Side-chain changes in a minibinder for a Parabacteroides DUF3874 protein

The target was a DUF3874 domain-containing protein from Parabacteroides.

Target sequence: MKITPSFYRISAEEDVFNRYYHKPLPNESVKTYSAAEIYRRLKQKSPESMRNVSVQRLAQTLSAIGIERIHTRYGNLYRVVSYPSQ

Starting binder: QEERERKRRIIRELFRRFREEVRREKSARGQKYAFYRFYNRLSRLSEGELEEAAVRALRIIDENIKRRGEKEGGLTDRDLDRLERIFLDVVDQ

Here is the predicted structure of the unmutated complex.
Amino acid sequence: MKITPSFYRISAEEDVFNRYYHKPLPNESVKTYSAAEIYRRLKQKSPESMRNVSVQRLAQTLSAIGIERIHTRYGNLYRVVSYPSQ
Amino acid sequence: QEERERKRRIIRELFRRFREEVRREKSARGQKYAFYRFYNRLSRLSEGELEEAAVRALRIIDENIKRRGEKEGGLTDRDLDRLERIFLDVVDQ
Repeated sequence: MKITPSFYRISAEEDVFNRYYHKPLPNESVKTYSAAEIYRRLKQKSPESMRNVSVQRLAQTLSAIGIERIHTRYGNLYRVVSYPSQ
Repeated sequence: QEERERKRRIIRELFRRFREEVRREKSARGQKYAFYRFYNRLSRLSEGELEEAAVRALRIIDENIKRRGEKEGGLTDRDLDRLERIFLDVVDQ
């Protein structure tokens, strides 16, 4: 009678996303990007980890982990903060 | 009551992973990034209830970096216990 909570399973795309972006906190500079824009950056930064990840799968993951989505006439944008470059 | 205990278990498990990531980090900046990953994972509980806790936690992290620099400003075990308490207190209220 063991239950493993599903939220403890971190997908490859969520793990990569978390290395480069985080949810906004108050007074942070928020930017909005489409899933495709975020995907391109994650693929550029971690091509091997993103090899089998599609834009659609990334978008589903962003929604599942609670990244705020804004619906615009140009498509869905996600409100994120990028870590500073190292 | 049961919901509180479930949230407490989730915080403790996510914080355990955070402690492991902190042990692997060479710098205080890397540990700050580990903290942001911890906060991202908390999205499953309710973002609004935890924002003040995250701001307070970041203040502690940033003050360590300010006082000792990025190489020497890492989180001690006492710091980690304080941070975990901050988030558990949110659930306990």

All structures and binding outcomes here are computed predictions, with no affinity measurements behind them.

The first mutant, R9L, replaced an arginine in the binder's first helix with leucine. The starting design had no reliable placement on the target, so the arginine had no known partners. The mutant ranked about the same, remained unplaced and was not kept.

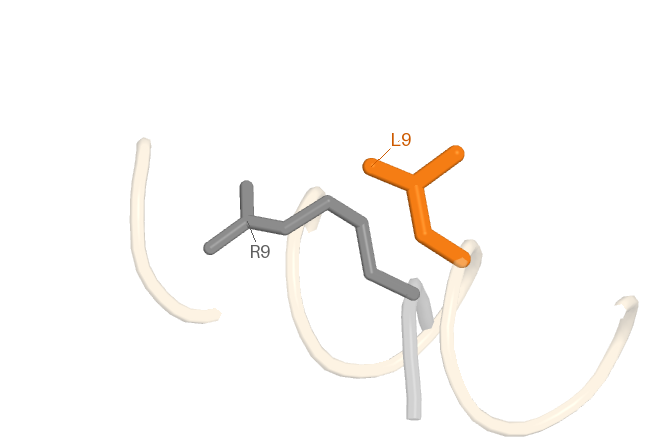
The R9L site, with the old side chain gray and the new one orange; target residues, blue in these close-ups, are too distant to appear. In every panel, a dashed line is a polar contact in that particular model; the text counts only contacts that most of the models share.

R37K exchanged one positive side chain for another in the binder's second helix, again with no established contacts. It was a poorer predicted binder. Its placement stayed uncertain, leaving no structural explanation.

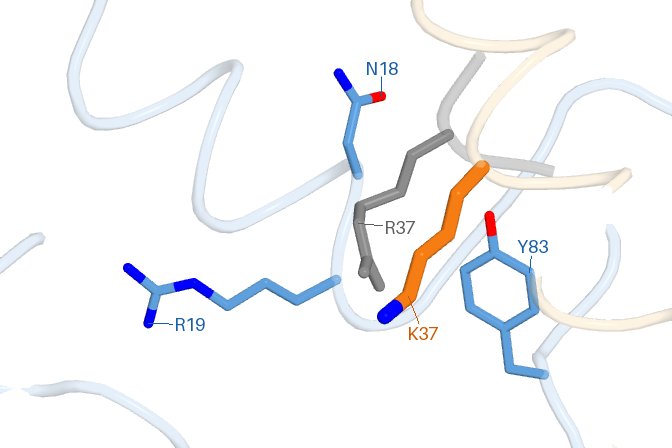
R37K beside target N18, R19 and Y83.

R37Y put tyrosine in place of the same arginine. This mutant outperformed the start in silico and became the working design. The complex now had a defined arrangement, with Y37 hydrogen-bonded to target D15 and resting against D15, N18 and R19. A neutral ring with a hydroxyl probably suited this polar helix, where arginine or lysine could have been repelled by target R19.

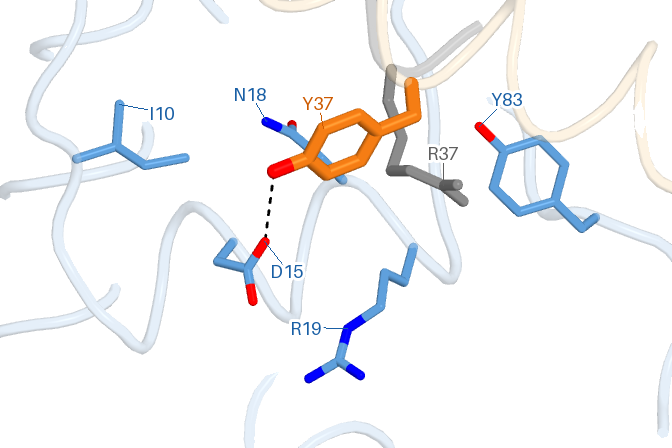
R37Y with target I10, D15, N18, R19 and Y83.

S46G removed a binder loop serine that had no persistent contact with the target. The mutant ranked far worse and could no longer be placed reliably. Glycine may have loosened the link between the second and third helices.

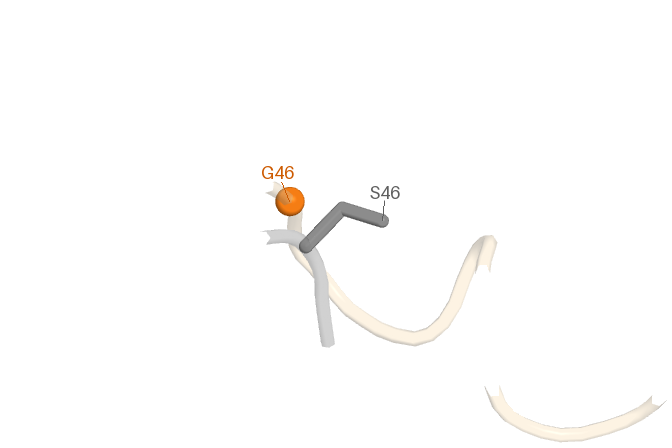
The S46G site, with no target residue near enough to show.

I10Y+S43G altered two interface helices. Binder I10 had lain against target F7 and Y8, and binder S43 had hydrogen-bonded to target K23. The pair underperformed in silico. Y10 touched only F7, G43 merely grazed the target, and binder L14 and L45 lost contact with F7. Either change could have been responsible.

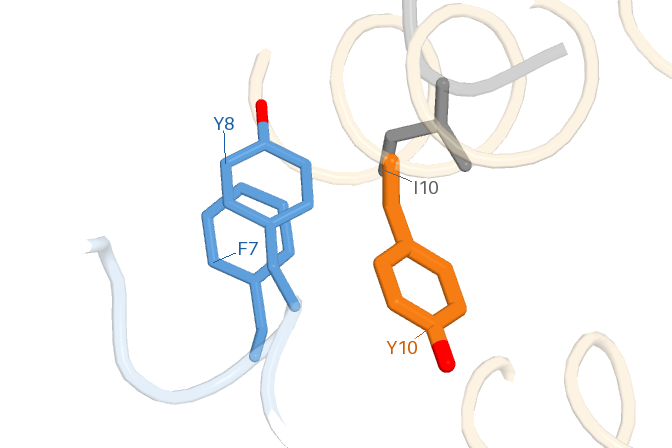
I10Y from I10Y+S43G, beside target F7 and Y8.

I10Y+S46G combined replacement of the isoleucine on target F7 and Y8 with removal of the loop serine that lacked a steady partner. It was a much poorer predicted binder, with no dependable placement. S46G had done the same alone, so the tyrosine evidently did not compensate.

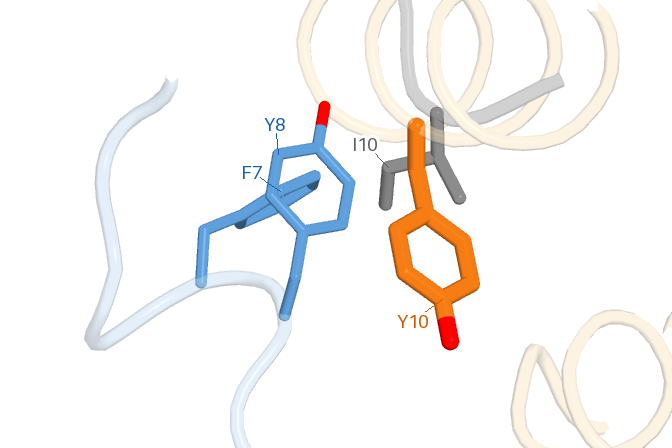
I10Y from I10Y+S46G, beside target F7 and Y8.

In I10Y+D62L, the same isoleucine was changed along with a third-helix aspartate that made no lasting target contact. The ranking fell sharply and the placement became uncertain. Losing the aspartate may have disturbed the binder's fold, but its effect was not separated from that of I10Y.

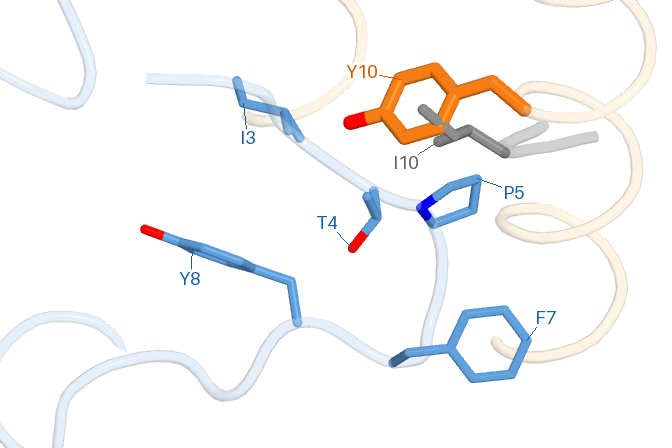
I10Y from I10Y+D62L, with target I3, T4, P5, F7 and Y8.

G74V+V90A changed a binder loop and the fourth helix, at sites that did not consistently touch the target. The ranking was essentially unchanged. Neither new residue engaged the target, although binder R41 lost contact with target I10, and the pair was not kept.

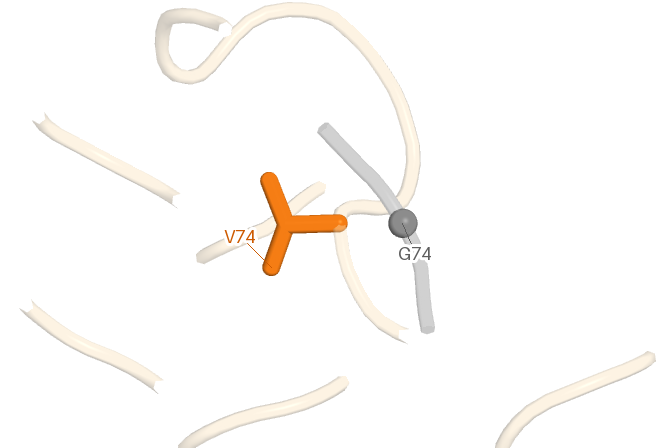
The G74V site, with no target residue in range.

V55A+L58A shortened two side chains on the binder's third helix. V55 had rested on target P26, while L58 had only brushed target L25 and E28. This mutant ranked level with the working design and was set aside. A55 still reached P26, suggesting that a small side chain sufficed. Nearby, binder Y36 and S43 lost hydrogen bonds while binder Y36 and Y39 gained packing, perhaps an even trade.

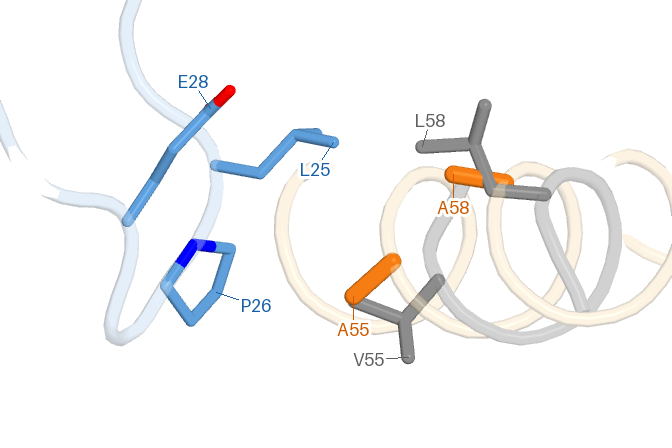
V55A+L58A near target L25, P26 and E28.

E13F replaced a first-helix glutamate that lay against target Y8. The mutant was a far better predicted binder and became the working design, now carrying R37Y+E13F. F13 also lay against Y8, so the likely gain was in the quality of the contact: an aromatic ring can cover a tyrosine without the cost of stripping water from a charge. The improvement came even though binder L14 left target F7 and binder R41 lost its hydrogen bond to the Y8 backbone.

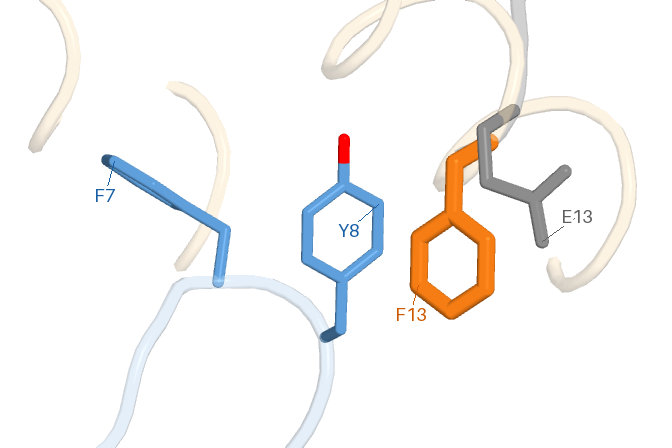
E13F beside target F7 and Y8.

F13E+V55R restored glutamate at the contact with target Y8 and put arginine in place of the valine on target P26. It ranked far worse, and the complex lost its defined arrangement. Undoing E13F probably contributed, and a long, charged residue may also have fitted poorly against the proline.

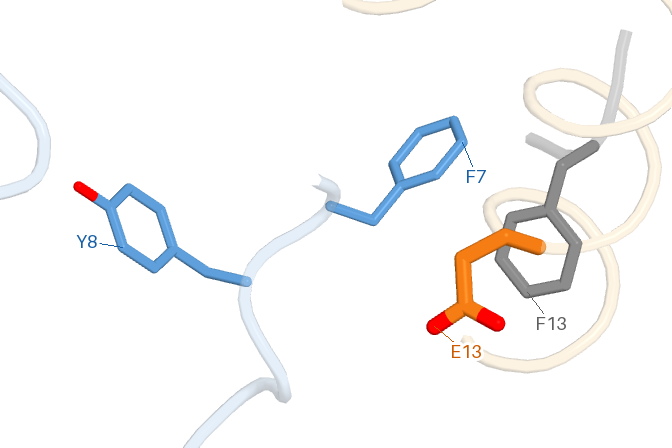
F13E from F13E+V55R, beside target F7 and Y8.

I10M substituted methionine for the binder isoleucine, which now touched only target F7. The mutant underperformed badly in silico. M10 still met F7, and binder F13 and L14 gained contacts, but binder Y37 lost its backbone hydrogen bond to target Y83 and binder R44 left F7. The flexible methionine may have shifted how the helices sat, though the contacts gave no clear explanation.

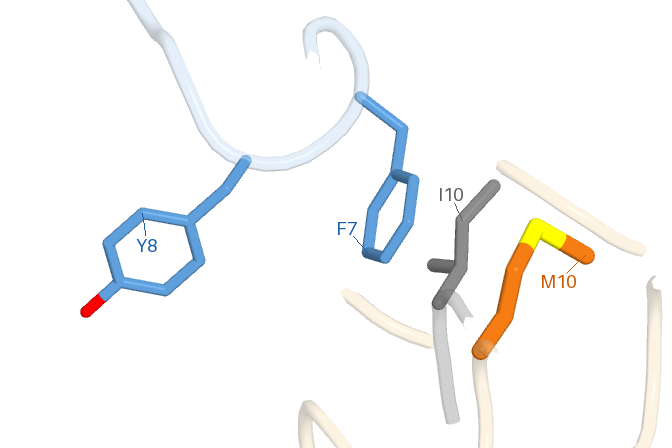
I10M beside target F7 and Y8.

I10E+Y33L changed the isoleucine on target F7 and a second-helix tyrosine that had covered target Y83 and P84. This was a much poorer predicted binder. E10 stayed on F7, L33 reached only Y83, and binder Y36 and Y37 lost some contacts. Both a charge against phenylalanine and a smaller surface at position 33 were plausible causes.

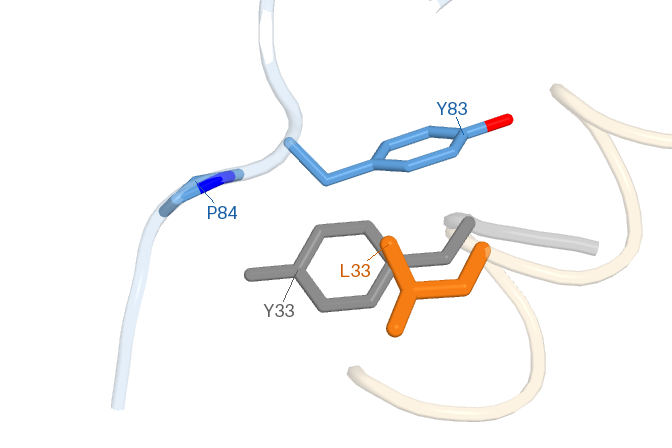
Y33L from I10E+Y33L, with target Y83 and P84.

I10E+R41Q paired the same isoleucine replacement with a change at binder R41, which had hydrogen-bonded to the target F7 backbone and lain against target I10. It ranked far below the working design. E10 formed a backbone hydrogen bond with target Y8, but Q41 hardly reached the target, and binder Y37 lost contacts with D15 and Y83. Glutamine may have been too short, although the glutamate could also explain the decline.

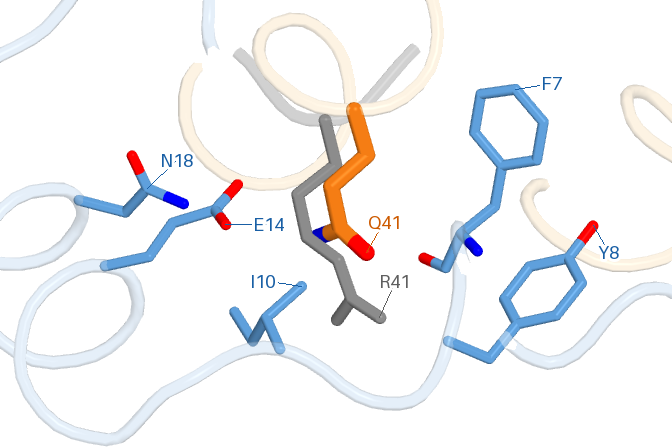
R41Q from I10E+R41Q, with target F7, Y8, I10, E14 and N18.

I10Y alone placed tyrosine where the binder isoleucine touched target F7. It ranked worse. Y10 settled on target Y8 instead, binder R41 moved its hydrogen bond from the F7 backbone to that of Y8, and binder L45 lost F7. The larger ring apparently left F7 less well covered.

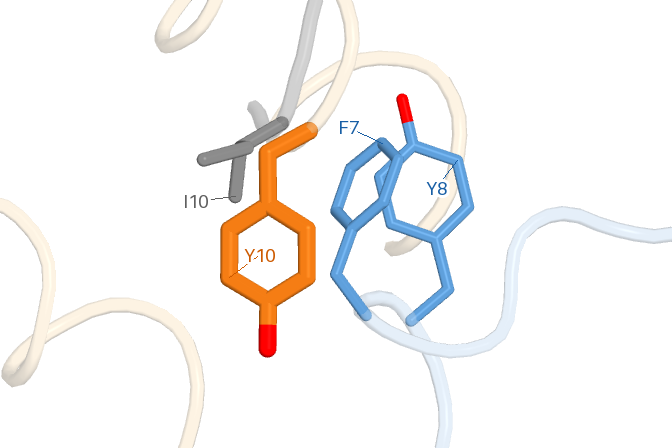
I10Y beside target F7 and Y8.

R6E+I10Y combined that replacement with a charge reversal one helical turn away, where binder R6 had only skimmed target F7. The mutant outperformed the working design in silico and replaced it. E6 lay against target I3 and hydrogen-bonded to its backbone, while Y10 touched I3, F7 and Y8 and hydrogen-bonded to the F7 backbone. Binder E3 and K7 gained contacts with target M1 and I3, respectively, although binder R44 left I65 and binder L45 left F7. Since I10Y alone had ranked worse, R6E made the difference in this setting. Glutamate, able to accept a backbone hydrogen bond and perhaps attracted by target K2, may have drawn the target's N-terminal segment around the tyrosine. R6E was not tested alone.

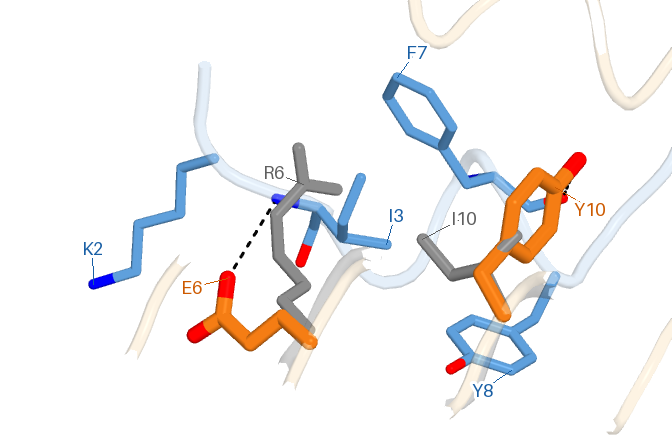
R6E+I10Y with target K2, I3, F7 and Y8.

The best design overall carried R6E+I10Y+E13F+R37Y. It was a far better predicted binder than the start and had a confidently modelled interface.

Final binder: QEEREEKRRYIRFLFRRFREEVRREKSARGQKYAFYYFYNRLSRLSEGELEEAAVRALRIIDENIKRRGEKEGGLTDRDLDRLERIFLDVVDQ

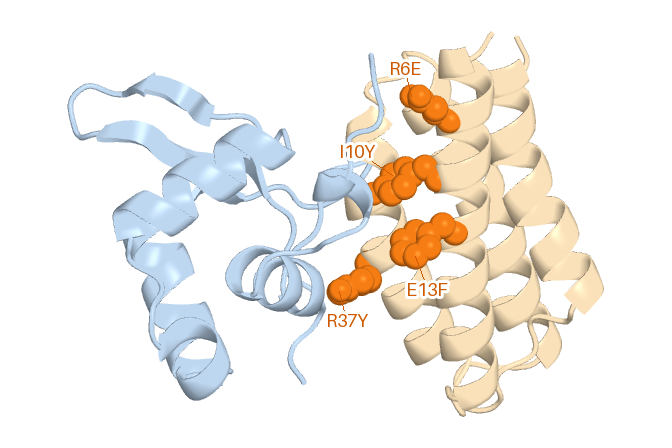
The final complex, with the target pale blue, the binder pale orange and the changed side chains as orange spheres.

The predictions favored an interface carried mainly by the binder's first two helices. The clearest preferences were for phenylalanine at binder position 13, against target Y8, and tyrosine at 37, against target D15, N18 and R19. Tyrosine at 10 was favored only alongside glutamate at 6, where the pair engaged target I3, F7 and Y8.

Other binder residues supported the modelled interface, though none was tested singly. Y33 and Y36 supplied rings against target Y83, N40 hydrogen-bonded to target N18 and the Y21 and K23 backbone, and S43 bonded to K23. Long, basic R41 and R44 reached the target's F7 and Y8 backbone and its E14 carboxylate, respectively. Small nonpolar residues at binder positions 54 and 55 met target L25 and P26.

The predictions disfavored a positive charge at binder position 37, glutamate at 13, methionine at 10, tyrosine at 10 without E6, and glycine at 46, even though that loop position had no steady target contact. Both mutants with glutamate at 10 also ranked far worse, though each carried a second change.